Mutations in a minibinder against the Gp6-like head-tail connector protein from Bacilli

Target sequence: MAFEINIIDRVRTRIPEIGSDLIYELETTALDRIKLRLGLTEFPIELNSIAVEVICAMYNRSFREGVKTEGVDTFSITFVDDILKEYETEFSRYLAIKEKQANTNRGVLRFL

Starting binder sequence: SLRREIFDLMNEIMAAMFYLARIKRENEGAGRTDWKPDLARRHRELMAMIREYRRLQAELAALEAASN

In silico complex, binder last:
Amino acid sequence: MAFEINIIDRVRTRIPEIGSDLIYELETTALDRIKLRLGLTEFPIELNSIAVEVICAMYNRSFREGVKTEGVDTFSITFVDDILKEYETEFSRYLAIKEKQANTNRGVLRFL
Amino acid sequence: SLRREIFDLMNEIMAAMFYLARIKRENEGAGRTDWKPDLARRHRELMAMIREYRRLQAELAALEAASN
Repeated sequence: MAFEINIIDRVRTRIPEIGSDLIYELETTALDRIKLRLGLTEFPIELNSIAVEVICAMYNRSFREGVKTEGVDTFSITFVDDILKEYETEFSRYLAIKEKQANTNRGVLRFL
Repeated sequence: SLRREIFDLMNEIMAAMFYLARIKRENEGAGRTDWKPDLARRHRELMAMIREYRRLQAELAALEAASN
């Protein structure tokens, strides 16, 4: 709960002038694309800092990509996927850590 | 100012583009088609905003060229 609010607050600190509709759509898109890329159903708190970085990158790049005339029907998520590629190492590390933690937690819960 | 108008319009355009992309993804994923009648109206409104944005950018460029 508090960390989800923390994402929006951190974005507003970096981009104080951002509109409420825009920040909502950027956050929704970023979290959805990260979850889709990683095969997740819920957005993990451990990725909040990356989400802030991705949202800010989307904002800065959207003016160049989103307002070109050819973009309306084909404006989807292509540039977002490019942004996420820059975090592929961090995403892979996160998944490896969570797999390791899941195995450990199963052992702890079984007391084996 | 003209720069402020351009900035505000850019924010509106971006919000609308992300919104429409999201609605398309959500409804296609659910196999729904009932969102499509509203899409055409929102698409026209977005195109109108993009045309206005281009016009304002051209106006700004002309004013800046005249200042040199």

All structures and binding outcomes here were predicted by computer, and none was measured.

1. The starting binder was modified through Arg22 to Pro and Tyr53 to Arg, and its predicted affinity fell. Arg22, on the binder's first helix, had formed a salt bridge with target Glu25, while Tyr53, on the second, had rested against target Val67. The variant could not be placed reliably on the target. Proline cannot form that bridge and tends to break helices, and arginine is a poor partner for valine, so either mutation could have been responsible. The start remained the working design.

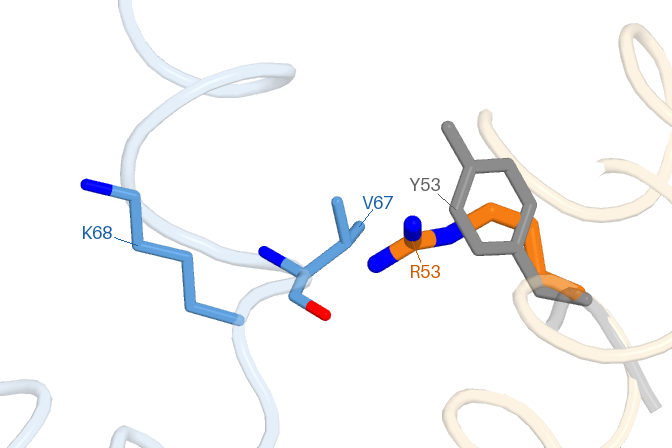
Binder Tyr53 to Arg, laid onto the earlier design's pose, with the old side chain in gray, the new one in orange and target Val67 and Lys68 in blue. In every panel, a dashed line is a polar contact in that particular model; only those that persist from model to model count as bonds in the text.

2. For the design carrying Met47 to Ser and Tyr53 to Leu, the computed verdict was an improved binder. Position 47, also on the second helix, had no lasting contact with the target before or after. Leu53 gave up the tyrosine's contact with target Val67, and binder Asn11 and Met17 lost touch with target Leu22 and Gly66, respectively. The contacts did not explain the gain, and neither mutation was tested alone. Both were carried forward.

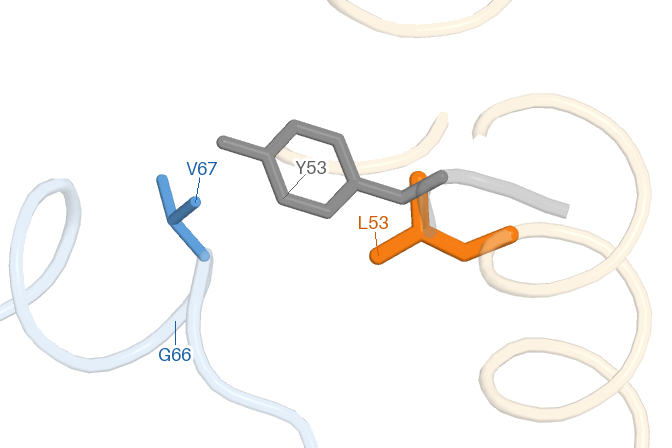
Binder Tyr53 to Leu, beside target Gly66 and Val67.

3. The Ala21 to Ile variant was expected to bind more weakly than the working design. On the first helix, alanine had only grazed target Ile77, whereas isoleucine lay against target Phe75, Ser76 and Ile77. Binder Asn11 regained target Leu22, but binder Phe18 lost target Ile77. The branched side chain may have crowded its aromatic neighbour, so that the added contacts came at the expense of a more useful one. Ala21 was kept.

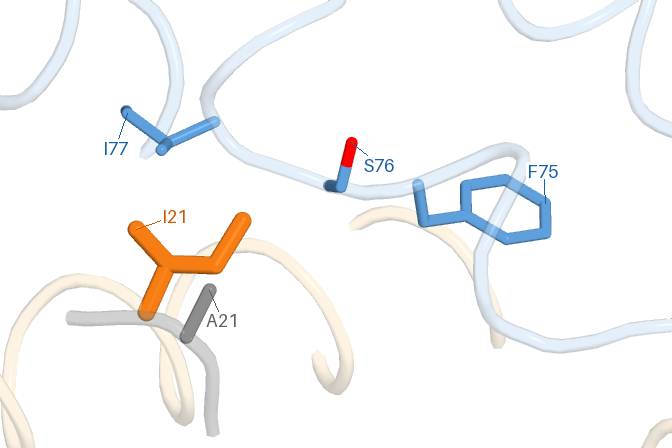
Binder Ala21 to Ile, with target Phe75, Ser76 and Ile77.

4. With Met14 to Phe in place, predicted binding was far stronger than for the working design. From the middle of the first helix, methionine had touched target Leu22, Ser62 and Phe63. Phenylalanine kept those partners and also reached target Gly66 and Val67, while binder Asn11 picked up target Gly19. The broad, rigid ring probably filled this largely nonpolar patch better than the flexible methionine. Phe14 joined the working design.

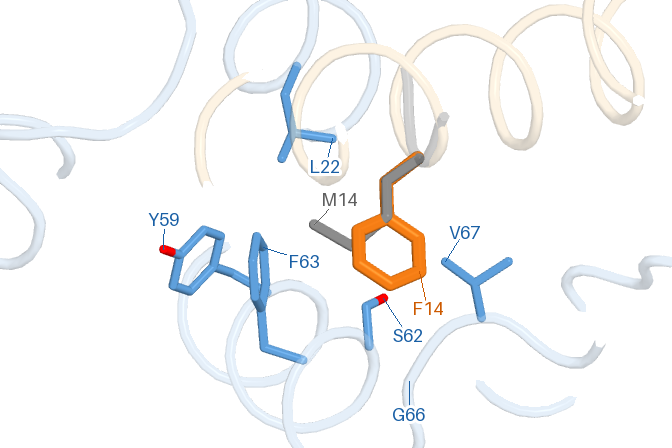
Binder Met14 to Phe, among target Leu22, Tyr59, Ser62, Phe63, Gly66 and Val67.

5. Mutating Phe18 to Trp was predicted to compromise binding. One turn along from binder Phe14, this ring had nestled among target Leu22, Leu26, Thr29, Met58, Phe75, Ile77 and Phe79. Tryptophan held most of these and reached target Val80, but lost Leu22 and Ile77. This hydrophobic pocket seemed to match the shape of the smaller ring more closely, and Phe18 stayed.

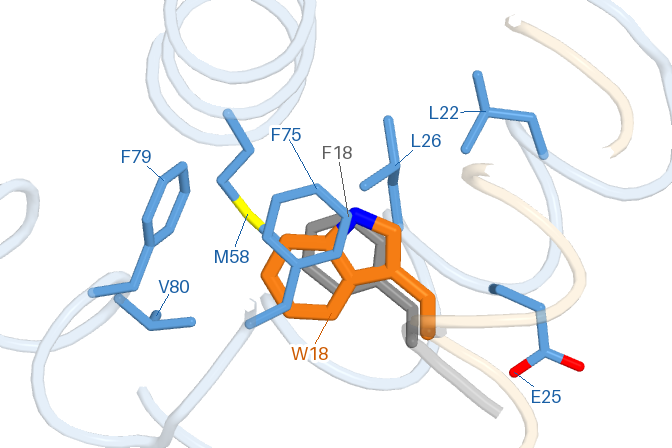
Binder Phe18 to Trp, with target residues including Leu22, Leu26, Met58, Phe75, Phe79 and Val80.

6. The binder was altered through Phe14 to Leu, and its modelled affinity dropped. Leucine still met target Leu22, Ser62 and Phe63 but, like the original methionine, fell short of Gly66 and Val67. Binder Phe18 gained target Glu25, while binder Asn11 lost target Gly19 and binder Ile50 lost target Val67. Being hydrophobic was apparently not enough without the ring's reach, and the mutation was dropped.

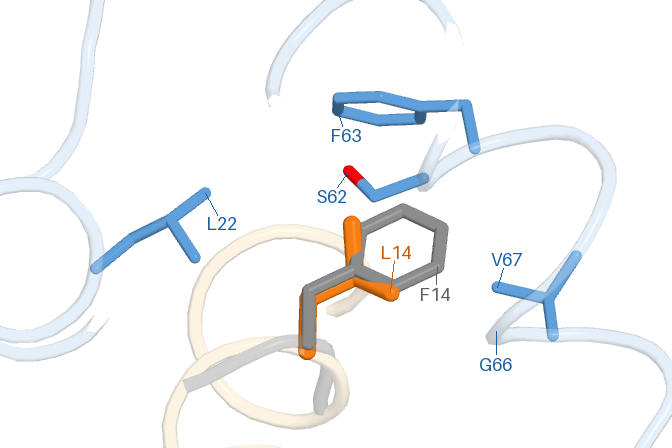
Binder Phe14 to Leu, with target Leu22, Ser62, Phe63, Gly66 and Val67.

7. For Arg54 to Lys, the predicted verdict was an equivalent binder. Both side chains reached from the second helix to make a hydrogen bond with the backbone of target Val67, and binder Ile50 additionally touched target Gly71 in the variant. Exchanging one long, positive hydrogen-bond donor for another presumably changed little. The working design kept Arg54.

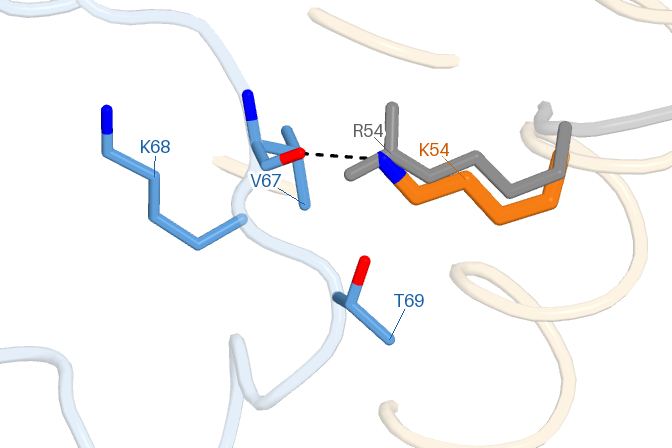
Binder Arg54 to Lys, next to target Val67, Lys68 and Thr69.

8. Compared with the working design, the Ala15 to Lys variant was expected to bind far more weakly. This first-helix alanine had sat against target Asp21 and Leu22, and with lysine no dependable bound arrangement emerged. A positive charge might look attractive beside an aspartate, but there was probably room for little more than a methyl group. Ala15 was retained.

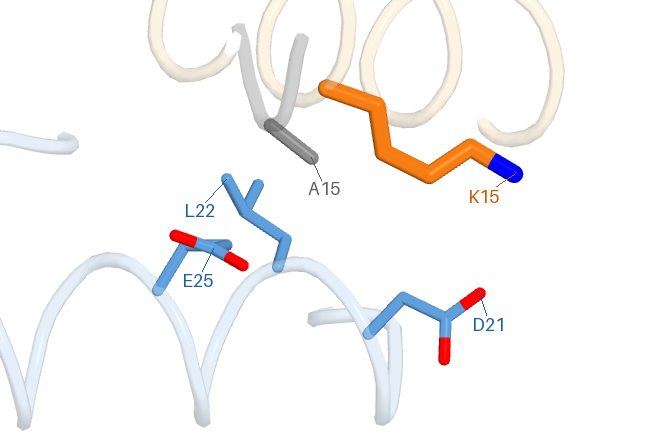
Binder Ala15 to Lys, facing target Asp21, Leu22 and Glu25.

9. With Ile50 to Tyr and Leu53 to Trp in place, computed binding was much weaker. In the working design, both of these second-helix residues leaned on target Val67, and Ile50 also touched target Val72. The variant's position on the target was too uncertain to read contacts from. Two bulky aromatics may have overfilled a space suited to aliphatic side chains, although their separate effects were unknown. Neither was kept.

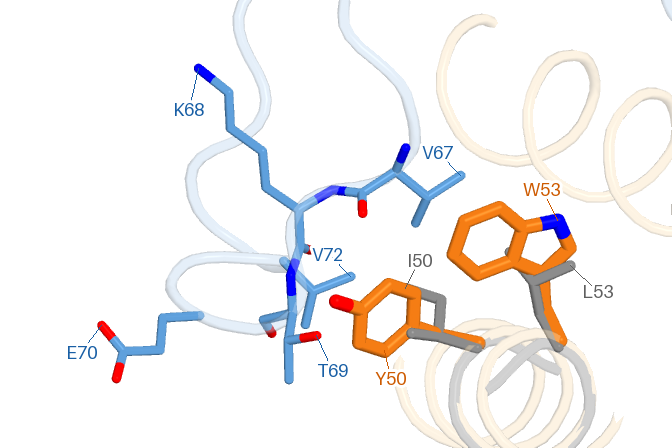
Binder Ile50 to Tyr and Leu53 to Trp, laid onto the earlier design's pose, with target Val67, Lys68, Thr69, Glu70 and Val72.

10. The binder was changed through Asn11 to Ser and Ile50 to Met, and its predicted affinity declined. On the first helix, Asn11 had hydrogen-bonded to the backbone of target Gly19, whereas the shorter serine merely brushed target Leu22 and Phe63. Met50 kept target Val67 but traded Val72 for Gly71, and binder Phe14 lost target Leu22. The missing hydrogen bond, the shifted packing or both could have accounted for the decline. The working design was unchanged.

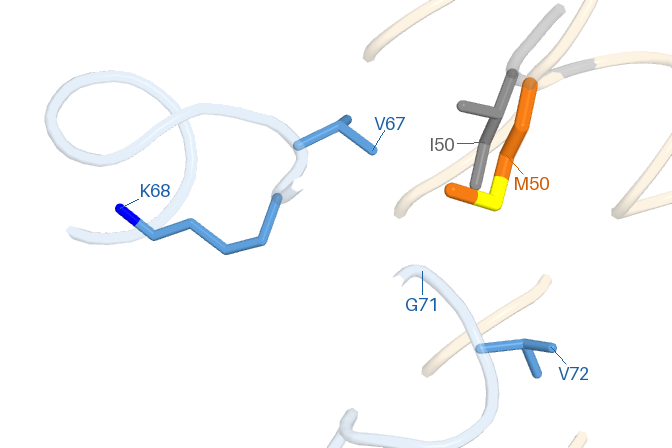
Binder Ile50 to Met, near target Val67, Lys68, Gly71 and Val72.

11. For Ala15 to Met, the modelled verdict was a severely impaired binder. Alanine's fit against target Asp21 and Leu22 gave way to a complex that could not be predicted with confidence. Methionine is uncharged, which suggested that size, more than charge, had also been the trouble with lysine. The mutation was discarded.

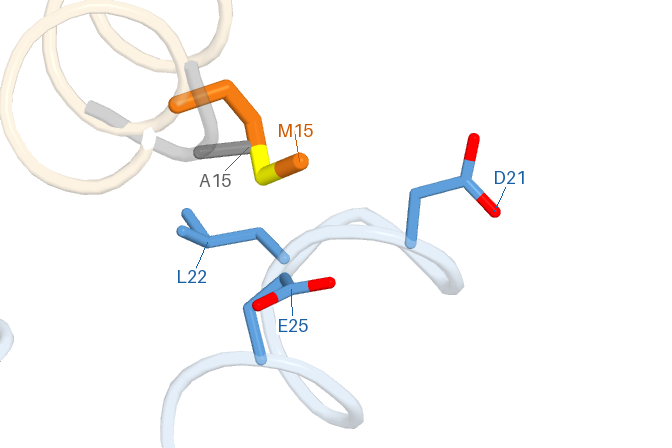
Binder Ala15 to Met, with target Asp21, Leu22 and Glu25.

12. The design with Phe14 to Ser and Arg54 to Trp was expected to bind far less tightly than the working design. It gave no trustworthy complex. Serine was presumably too small and polar to cover the patch spanning target Leu22, Phe63 and Val67, and tryptophan may have been unable to replace arginine's bond to the Val67 backbone. Designs 4 and 6 made position 14 a likely contributor, but the tryptophan was never tested alone. Both mutations were left behind.

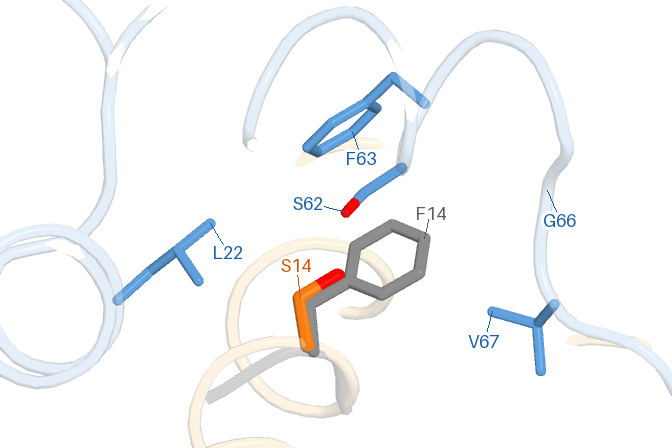
Binder Phe14 to Ser, laid onto the earlier design's pose, with target Leu22, Ser62, Phe63, Gly66 and Val67.

13. With Ala15 to Leu in place, predicted binding was far weaker than for the working design. Leucine might have suited target Leu22 chemically, yet the binder again found no convincing position. Lysine, methionine and leucine had now fared alike, suggesting that the helix lay too close to target Asp21 and Leu22 to admit a large side chain. Alanine stayed.

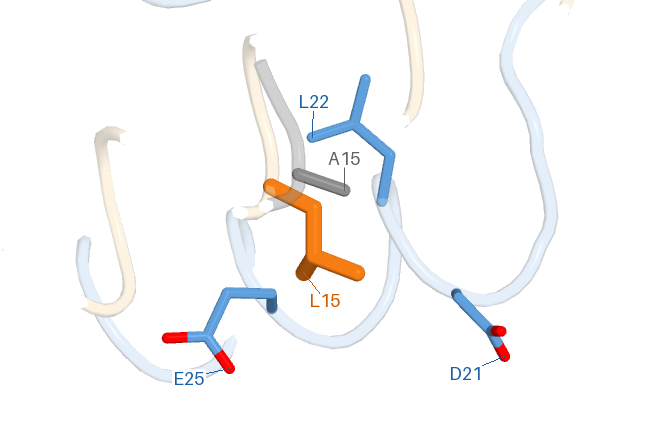
Binder Ala15 to Leu, opposite target Asp21, Leu22 and Glu25.

14. Mutating Lys24 to Asn and Arg54 to Glu was predicted to leave binding essentially untouched. Lys24, on the first helix, had only skimmed target Asp73, and asparagine made no persistent contact. Glu54 lost the hydrogen bond to target Val67 and just reached target Thr69. That bond and the positive charge therefore seemed dispensable, unless the two mutations offset each other. Neither was adopted.

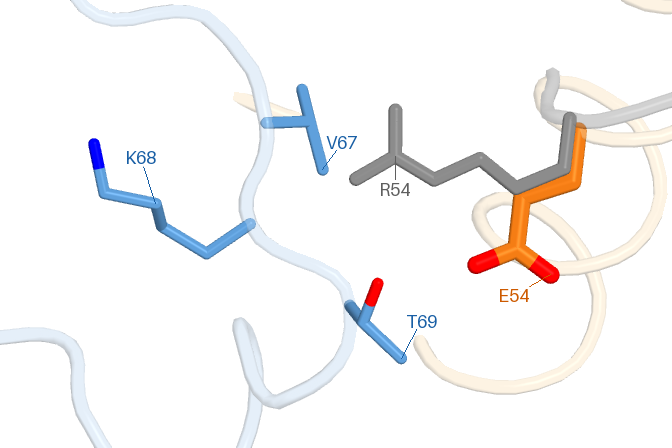
Binder Arg54 to Glu, beside target Val67, Lys68 and Thr69.

15. For Leu39 to Tyr together with Arg54 to Met, the computed verdict was an improved binder. Position 39, on the second helix, had no consistent target contact with either residue. Met54 replaced the backbone hydrogen bond with packing against target Val67, and binder Ile50 gained target Thr69. More nonpolar cover around the valine was a plausible explanation, though an indirect effect of Tyr39 could not be excluded. Both entered the working design.

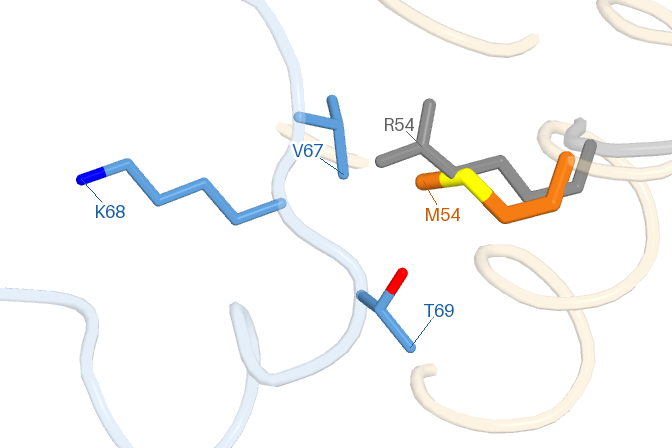
Binder Arg54 to Met, with target Val67, Lys68 and Thr69.

16. The binder was modified through Ser1 to Asp and Phe14 to Leu, and its predicted affinity fell. The N-terminal residue made no sustained target contact in either form. Leu14 again lost target Gly66 and Val67. Binder Met10 picked up both and binder Met17 reached the valine, but binder Leu53 and Met54 let go of it, and binder Phe18 lost target Leu22. Since the leucine alone had been unfavourable in design 6, it was the likelier cause. Neither mutation was kept.

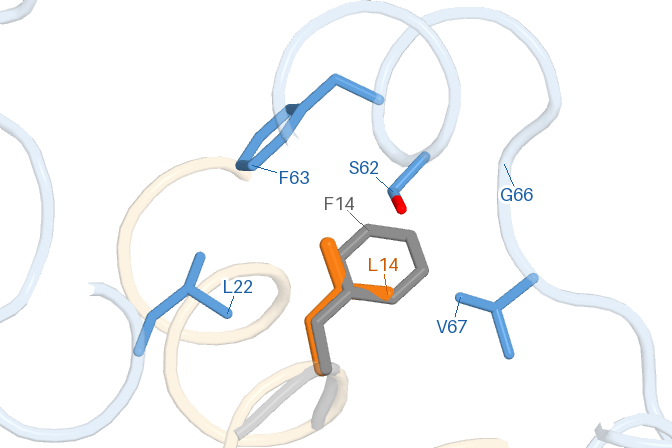
Binder Phe14 to Leu, among target Leu22, Ser62, Phe63, Gly66 and Val67.

The best overall was design 15, which carried Met14 to Phe, Leu39 to Tyr, Met47 to Ser, Tyr53 to Leu and Arg54 to Met. It was predicted to bind far better than the start, with a confidently modelled interface.

Final binder sequence: SLRREIFDLMNEIFAAMFYLARIKRENEGAGRTDWKPDYARRHRELSAMIRELMRLQAELAALEAASN

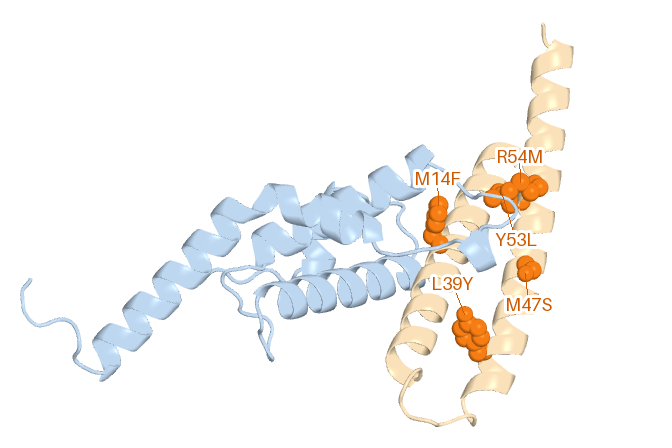
The whole final complex, with the target in pale blue, the binder in pale orange and side chains that differ from the start as orange spheres.

Against this target, the predictions favoured a first helix with two phenylalanines and a small residue between them. Binder Phe14 spanned target Leu22, Phe63 and Val67, binder Phe18 filled the pocket around target Leu26, Met58, Phe75 and Phe79, and binder Ala15 sat close to target Asp21 and Leu22. The best design also kept polar links from binder Asn11, Arg22 and His43 to target Gly19, Glu25 and Asp73, respectively, although none was tested in isolation. On the second helix, the predictions leaned toward medium-sized nonpolar side chains, with binder Leu46, Ile50, Leu53 and Met54 together covering target Val67 and Val72.

The predictions argued most strongly against bulk at binder position 15. They also disfavoured smaller residues at 14, tryptophan at 18 and isoleucine at 21. Paired mutations gave less direct grounds for avoiding proline at 22 and large aromatics together at 50 and 53.